The target is the B5 domain of the phenylalanine--tRNA ligase beta subunit from Rhodopirellula baltica.

Target sequence: PARETVLLRPKRVAALLGLEIETAELDKILRSLGCEVSAFADGLQCVPPSWRHDLTREVDLIEEVARIHGYDQIPE

Starting minibinder: MSEKLKKILLKIVEDAVKIVFLTVEDEEDREKLLKELEKLYKKIGGSEEEFEKIVQEEREQNIEVDEKEKDFLRREYRRLLRIVERRLN

A model of the two together, with the target as the first chain:
């Protein structure tokens, strides 16, 4: 079956996480996950890699954004 | 604690406040969690006045989230608190 696309809106990222992340940065993050990414409307259209069956909704992408953009690199 | 780390940890607590307002519907439960977050905020070095301003701003927001988004936000809340607690101990 064809892989479905998932729209990621920077406005929703800001609404849920309080983070204003540039579209270029979101693009980099999604591509780092193996996604095919293109611009669409006010956001990014993402085709997740076939082995990521867990990336089916916008919030799934937002969770990956939070994980990668997040605070994991804070020095100890 | 460095000023850079302090600013990062304070921002993490601010993010946690937003999550409380997005995911916790019961007012009594919400206020209990906000009180605990205030303790963390002050332990990091933030002021009570600054914390109260953050809470008021989030209380004024009207953002609706669905159940899948709440599930994510609940996981994110736990992750954020672990980060703060690890640095404070």
């Amino acid at each position: 079956p064809a892989r479905e696309t998932v729209l990621l809106r920077p406005k929703r990222v800001a609404a849920l996480l309080g983070l204003e992340i540039e579209t270029a940065e979101l693009d980099k993050i999604l591509r780092s996950l193996g996604c095919e990414v293109s611009a669409f409307a006010d956001g990014l259209q993402c085709v997740p890699p076939s082995w990521r069956h867990d990336l089916t909704r916008e919030v799934d992408l937002i969770e990956e954004v939070a994980r990668i953009h997040g605070y994991d690199q804070i020095p100890e | 604690m460095s000023e850079k780390l302090k600013k990062i940890l304070l921002k993490i607590v601010e993010d946690a406040v937003k999550i409380v307002f997005l995911t916790v519907e019961d007012e009594e439960d919400r206020e209990k969690l906000l009180k605990e977050l205030e303790k963390l905020y002050k332990k990091i070095g933030g002021s009570e006045e600054e914390f109260e301003k953050i809470v008021q701003e989030e209380r004024e927001q009207n953002i609706e989230v669905d159940e899948k988004e709440k599930d994510f936000l609940r996981r994110e809340y736990r992750r954020l608190l672990r980060i703060v607690e690890r640095r404070l101990n």

All structures and binding effects described here are computed predictions, not laboratory measurements.

## Mutant 1: positions 73 and 80

The starting binder is our first working design. We swap Leu73 to Glu and Leu80 to Tyr, both in helix 4. Leu73 grazes target Leu16, and Leu80 rests against target Tyr71.

Against the target, this form is predicted to perform far worse than the working design. No reliable complex emerges. A charge beside a leucine or crowding by the larger ring could be responsible.

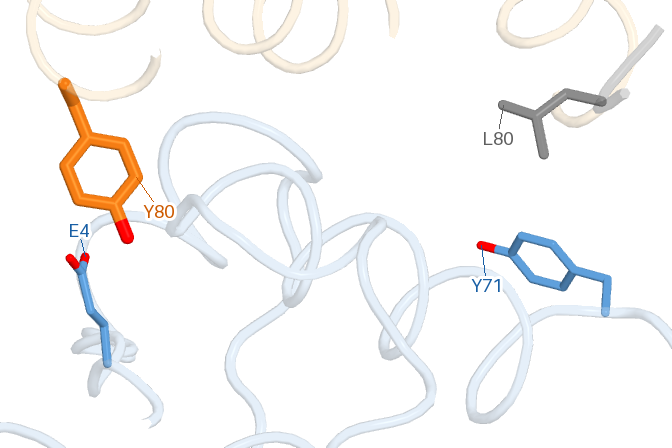
Leu80 to Tyr overlaid on the earlier pose near target Glu4 and Tyr71, with the old side chain gray, the new one orange and target residues blue. The close-ups each come from a single predicted structure, whose polar contacts are dashed; the discussion ignores those that don't recur across predictions.

## Mutant 2: positions 72 and 87

We swap Phe72 to Tyr and Arg87 to Leu in helix 4. Phe72 nestles among target Leu17, Val59, Ile62 and Glu63, while Arg87 hydrogen-bonds to the backbone of target Pro75.

Where these swaps are made, predicted affinity drops steeply, and the binder's placement becomes uncertain. A hydroxyl may be costly to bury among mostly nonpolar neighbors, and leucine's side chain cannot form hydrogen bonds.

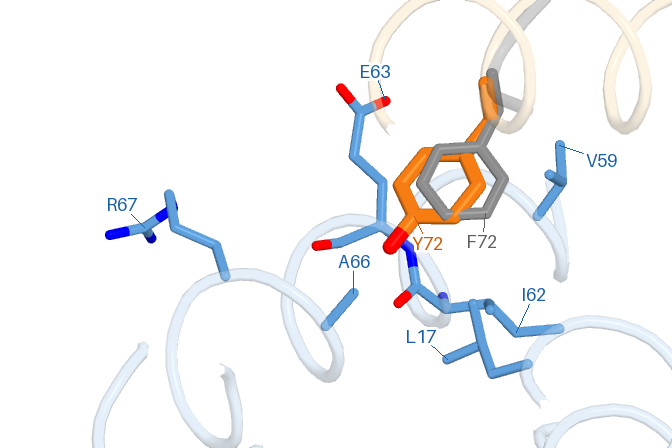
Phe72 to Tyr overlaid among target Leu17, Val59, Ile62 and Glu63.

## Mutant 3: positions 18 and 63

The swaps are Lys18 to Val in helix 1 and Ile63 to Phe in a loop. Lys18 hydrogen-bonds to the backbone of target Ala15 and lies along target Leu17 and Gly18. Ile63 touches the same alanine.

The computed outcome is a large loss of binding, with no dependable structure. Valine lacks lysine's reach and amino group, and phenylalanine may fit poorly, but we cannot separate the effects.

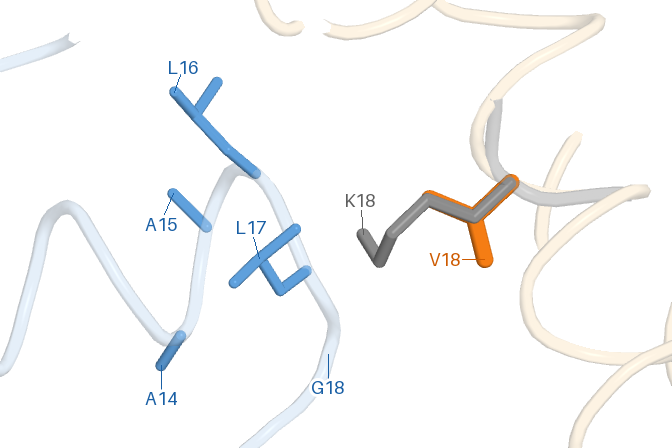
Lys18 to Val overlaid beside target Ala15, Leu17 and Gly18.

## Mutant 4: position 87

We swap Arg87 to Gln, changing the side chain that bonds to the backbone of target Pro75.

Here is the call: predicted binding is down. The new contacts are uncertain, but the shorter, neutral glutamine may hold that backbone less well.

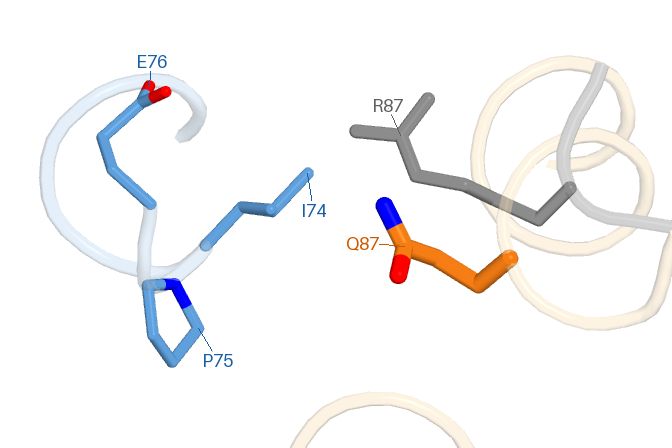
Arg87 to Gln near target Ile74, Pro75 and Glu76.

## Mutant 5: positions 64 and 68

We swap Glu64 to Leu in the loop and Lys68 to Val in helix 4. The backbone of Glu64 hydrogen-bonds to target Arg12. Lys68 leans on target Arg57, although both are positive.

The thing to know about this pair is that it greatly weakens the modelled interaction. No clear binding mode appears. Any relief from repulsion may be outweighed by lost packing or valine's poor fit in helices, and the loop swap could also contribute.

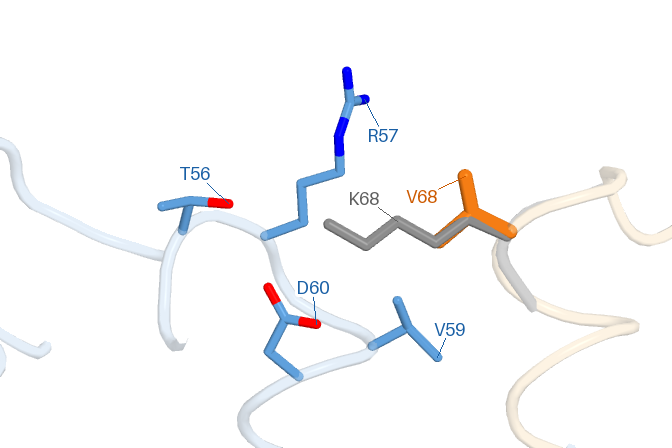
Lys68 to Val overlaid near target Arg57, Val59 and Asp60.

## Mutant 6: positions 11 and 73

The swaps are Lys11 to Glu in helix 1 and Leu73 to Asp. Lys11 brushes target Gly18, Leu19 and Tyr71, and Leu73 just reaches target Leu16.

Swap these in and we get a far weaker predicted binder, without a settled position on the target. The charge reversal may hurt, as may aspartate, a poor helix former, next to a nonpolar side chain.

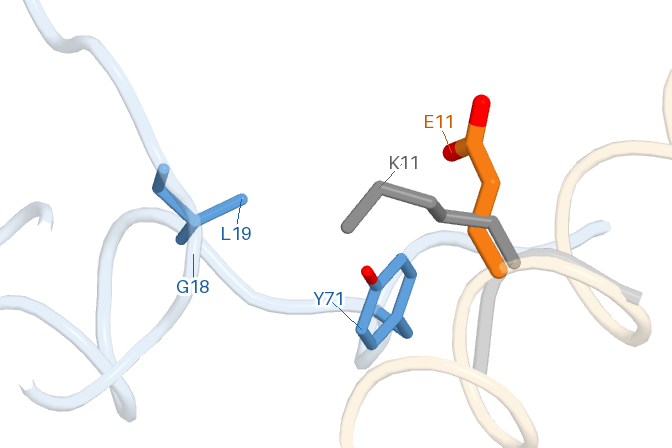
Lys11 to Glu overlaid near target Gly18, Leu19 and Tyr71.

## Mutant 7: positions 15 and 72

We swap Asp15 to Lys and Phe72 to Pro. Asp15, in helix 1, hydrogen-bonds to target Tyr71, and Phe72 covers the patch around target Val59 and Ile62.

This form is expected to perform far worse against the target than the working design. Its contacts cannot be trusted. Proline removes the aromatic ring and probably distorts helix 4, while lysine cannot accept a hydrogen bond as aspartate does.

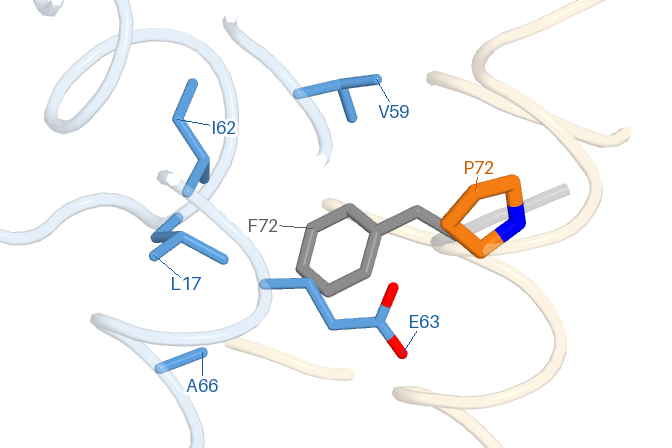
Phe72 to Pro overlaid among target Leu17, Val59, Ile62 and Glu63.

## Mutant 8: positions 65 and 75

The swaps are Val65 to Arg in the loop and Arg75 to His in helix 4. Val65 skims target Arg12 and Leu16, and Arg75 forms a salt bridge with target Glu63.

With both made, computed affinity falls sharply and no convincing complex forms. Histidine, short and mostly neutral, probably gives up the bridge, and the new arginine may repel target Arg12.

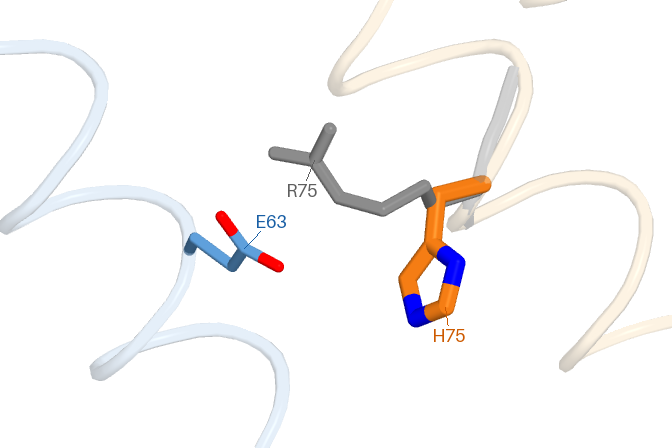
Arg75 to His overlaid beside target Glu63.

## Mutant 9: position 61

We swap Gln61 to Ala, at a loop position with no lasting contact with the target.

The predicted outcome is a large loss of binding, with no reliable placement. The contacts do not explain this.

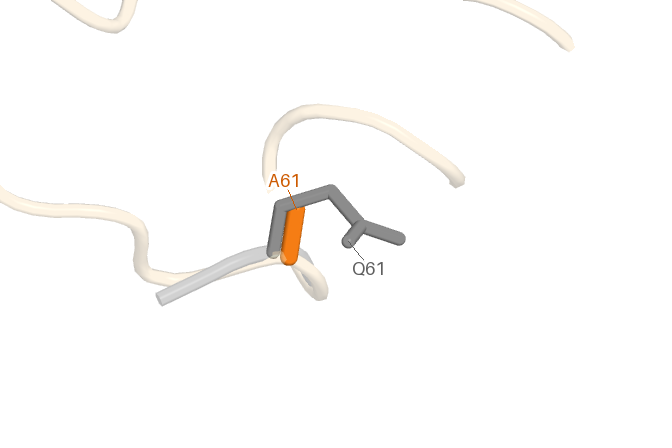
Gln61 to Ala overlaid on the earlier pose, with no target residue close enough to draw.

## Mutant 10: positions 22 and 79

We swap Leu22 to Val in helix 1 and Arg79 to Met in helix 4. Leu22 sits against target Leu16, and Arg79 pairs with target Asp72.

The call here is that modelled binding is far down. The bound arrangement is unclear, but valine may fall short of its partner, and methionine cannot form a salt bridge.

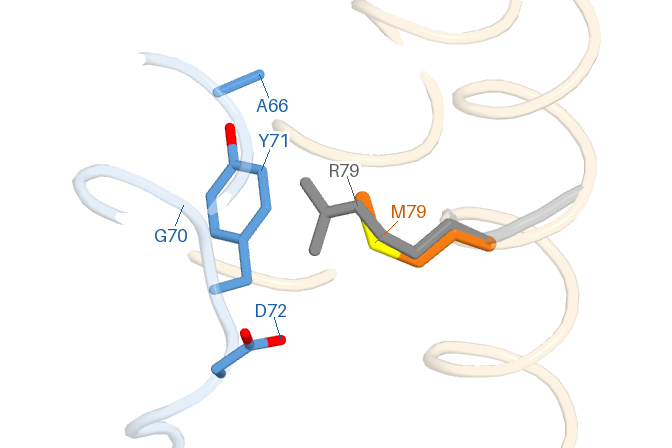
Arg79 to Met overlaid near target Ala66, Tyr71 and Asp72.

## Mutant 11: positions 76 and 87

In the binder's helix 4, we swap Glu76 to Tyr and Arg87 to Gln. The glutamate only grazes target Ala66, and the arginine bonds to the backbone of target Pro75.

The thing to know is that this pair greatly strengthens the predicted interaction. Tyr76 settles against target Leu17 and Ala66, Gln87 merely brushes target Pro75, and binder Lys18 stops packing against target Leu17. Since Arg87 to Gln alone is unfavorable, tyrosine probably supplies the gain by covering nonpolar surface that suits glutamate poorly. Both swaps enter the working design.

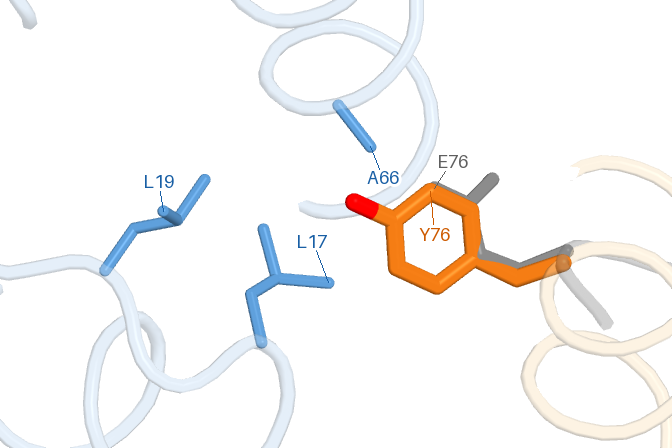
Binder Glu76 to Tyr beside target Leu17, Leu19 and Ala66.

## Mutant 12: position 72

We swap Phe72 to Trp. In the working design, the phenyl ring touches target Leu17, Val59, Ile62, Glu63 and Ala66.

Swap in tryptophan and the binder ends up far weaker in the prediction, with no trustworthy complex. The site probably fits phenylalanine too closely to take a larger ring, and Phe72 stays.

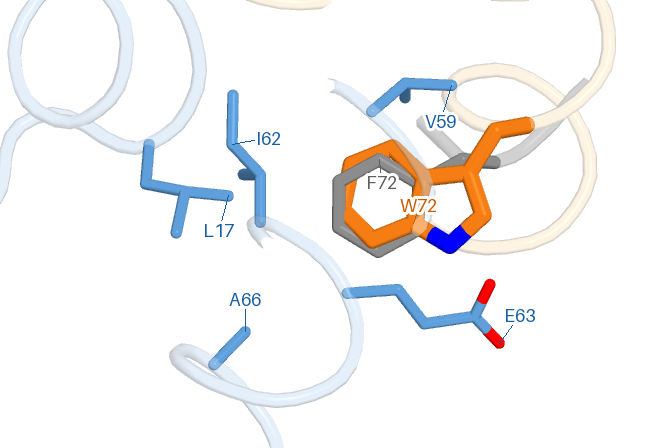
Phe72 to Trp among target Leu17, Val59, Ile62, Glu63 and Ala66.

## Mutant 13: position 76

We swap Tyr76 to Leu, replacing the ring that lies on target Leu17 and Ala66.

Against the target, the leucine form is computed to perform far worse than the working design. Leu76 contacts target Tyr71 instead, and binder Lys11 loses a hydrogen bond to the backbone of target Gly18. Being nonpolar seems insufficient without tyrosine's reach or flat shape, so Tyr76 stays.

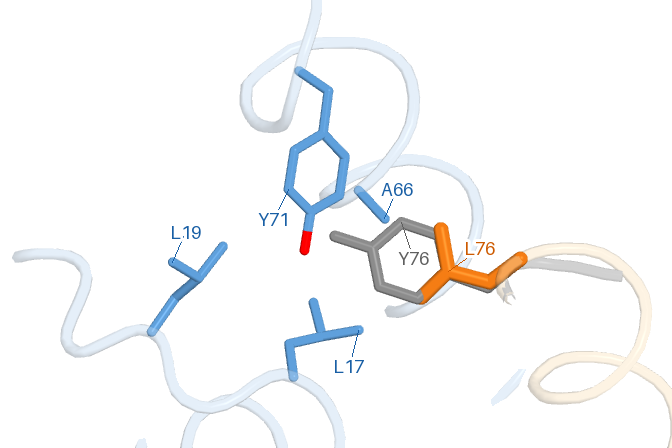
Tyr76 to Leu near target Leu17, Leu19, Ala66 and Tyr71.

## Mutant 14: position 64

We swap Glu64 to Trp in the loop, where the binder's backbone hydrogen-bonds to target Arg12.

Where this swap is made, predicted affinity climbs. Trp64 keeps the backbone bond and adds no contact, so the reason is uncertain. Binder Lys68 no longer holds its charge close to target Arg57, suggesting a local adjustment that eases repulsion. Trp64 joins the working design.

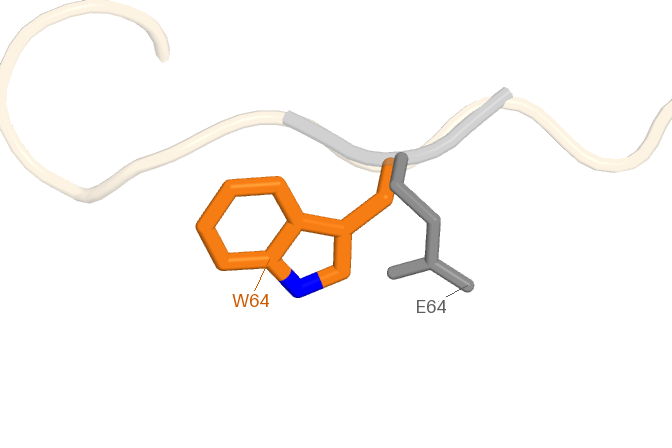
Glu64 to Trp, with no target residue close enough to draw.

## Mutant 15: positions 69 and 72

The swaps are Glu69 to Lys and Phe72 to Met in helix 4. Glu69 forms a salt bridge with target Arg12 and touches target Leu16 and Val59. Phe72 fills the neighboring nonpolar patch.

The expected outcome is a large loss of binding, and neither swap is kept. No dependable structure results. Lysine probably turns attraction into repulsion, and flexible methionine may replace a flat ring poorly.

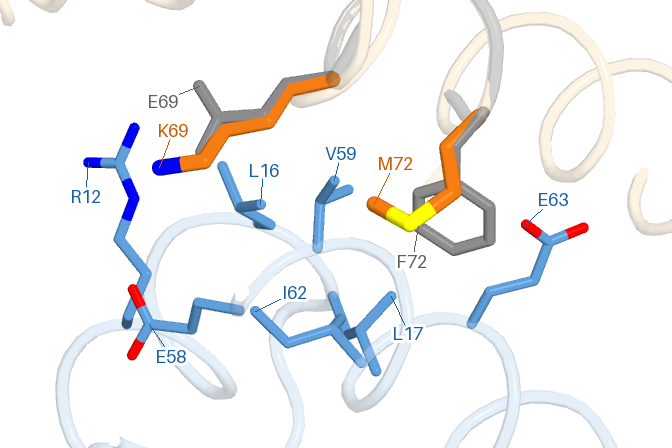
Phe72 to Met and Glu69 to Lys overlaid near target Arg12, Leu16, Leu17, Val59 and Ile62.

## Mutant 16: position 75

We swap Arg75 to Tyr, changing the salt-bridge partner of target Glu63.

Here the call is that predicted binding is down. Tyr75 finds no stable contact, although binder Gln87 gains a hydrogen bond to the backbone of target Pro75. That apparently fails to repay the lost charge pair, and Arg75 stays.

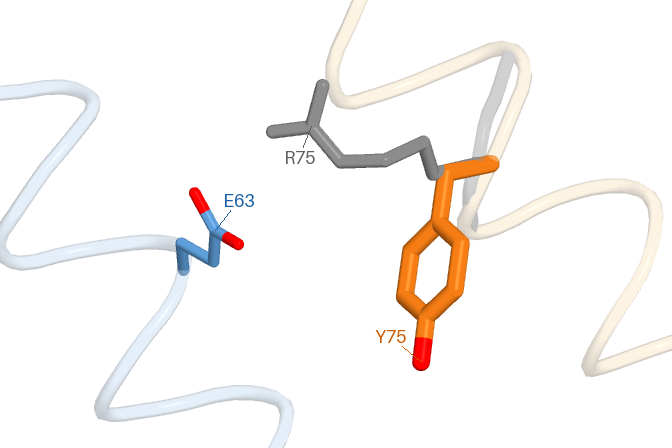
Arg75 to Tyr beside target Glu63.

## What the predictions favor

The best design carries Glu64 to Trp, Glu76 to Tyr and Arg87 to Gln. Its interface is modelled with confidence, and it is predicted to bind far better than the start.

Final sequence: MSEKLKKILLKIVEDAVKIVFLTVEDEEDREKLLKELEKLYKKIGGSEEEFEKIVQEEREQNIWVDEKEKDFLRRYYRRLLRIVERQLN

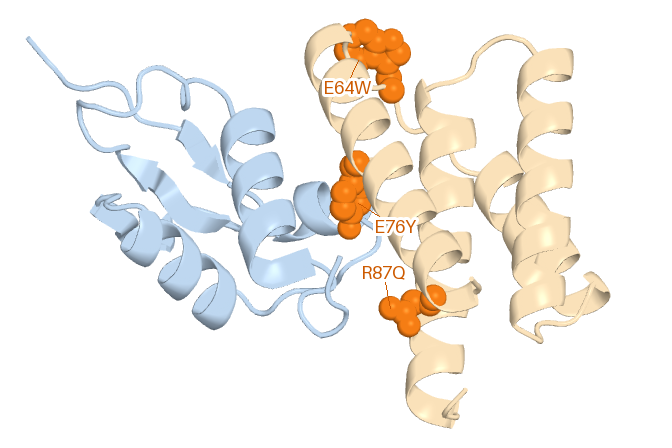
The final complex, with the target pale blue, the binder pale orange and the changed side chains as orange spheres.

The predictions favor two aromatic side chains on helix 4: Phe72 against target Leu17, Val59 and Ile62, and Tyr76 against target Leu17 and Ala66. Further nonpolar contacts, not tested singly, surround them. Binder Leu22 and Leu73 meet target Leu16, and binder Ile8, Ile12 and Leu80 meet target Tyr71, which also hydrogen-bonds to binder Asp15.

They also favor complementary charges. Binder Arg75 with target Glu63 has the most direct support, while binder Glu69, Asp66, Lys68 and Arg79 pair with target Arg12, Arg57, Asp60 and Glu76, respectively. In the loop, Trp64 and Gln61 are preferred for unclear reasons. Gln87 is carried along without evidence that it helps.

The predictions argue against tryptophan at binder position 72, leucine at 76, tyrosine at 75 and alanine at 61. More tentatively, since the evidence comes from paired swaps, they discourage other replacements for Phe72, an acidic residue at 73 and charge reversals at 11, 15 or 69.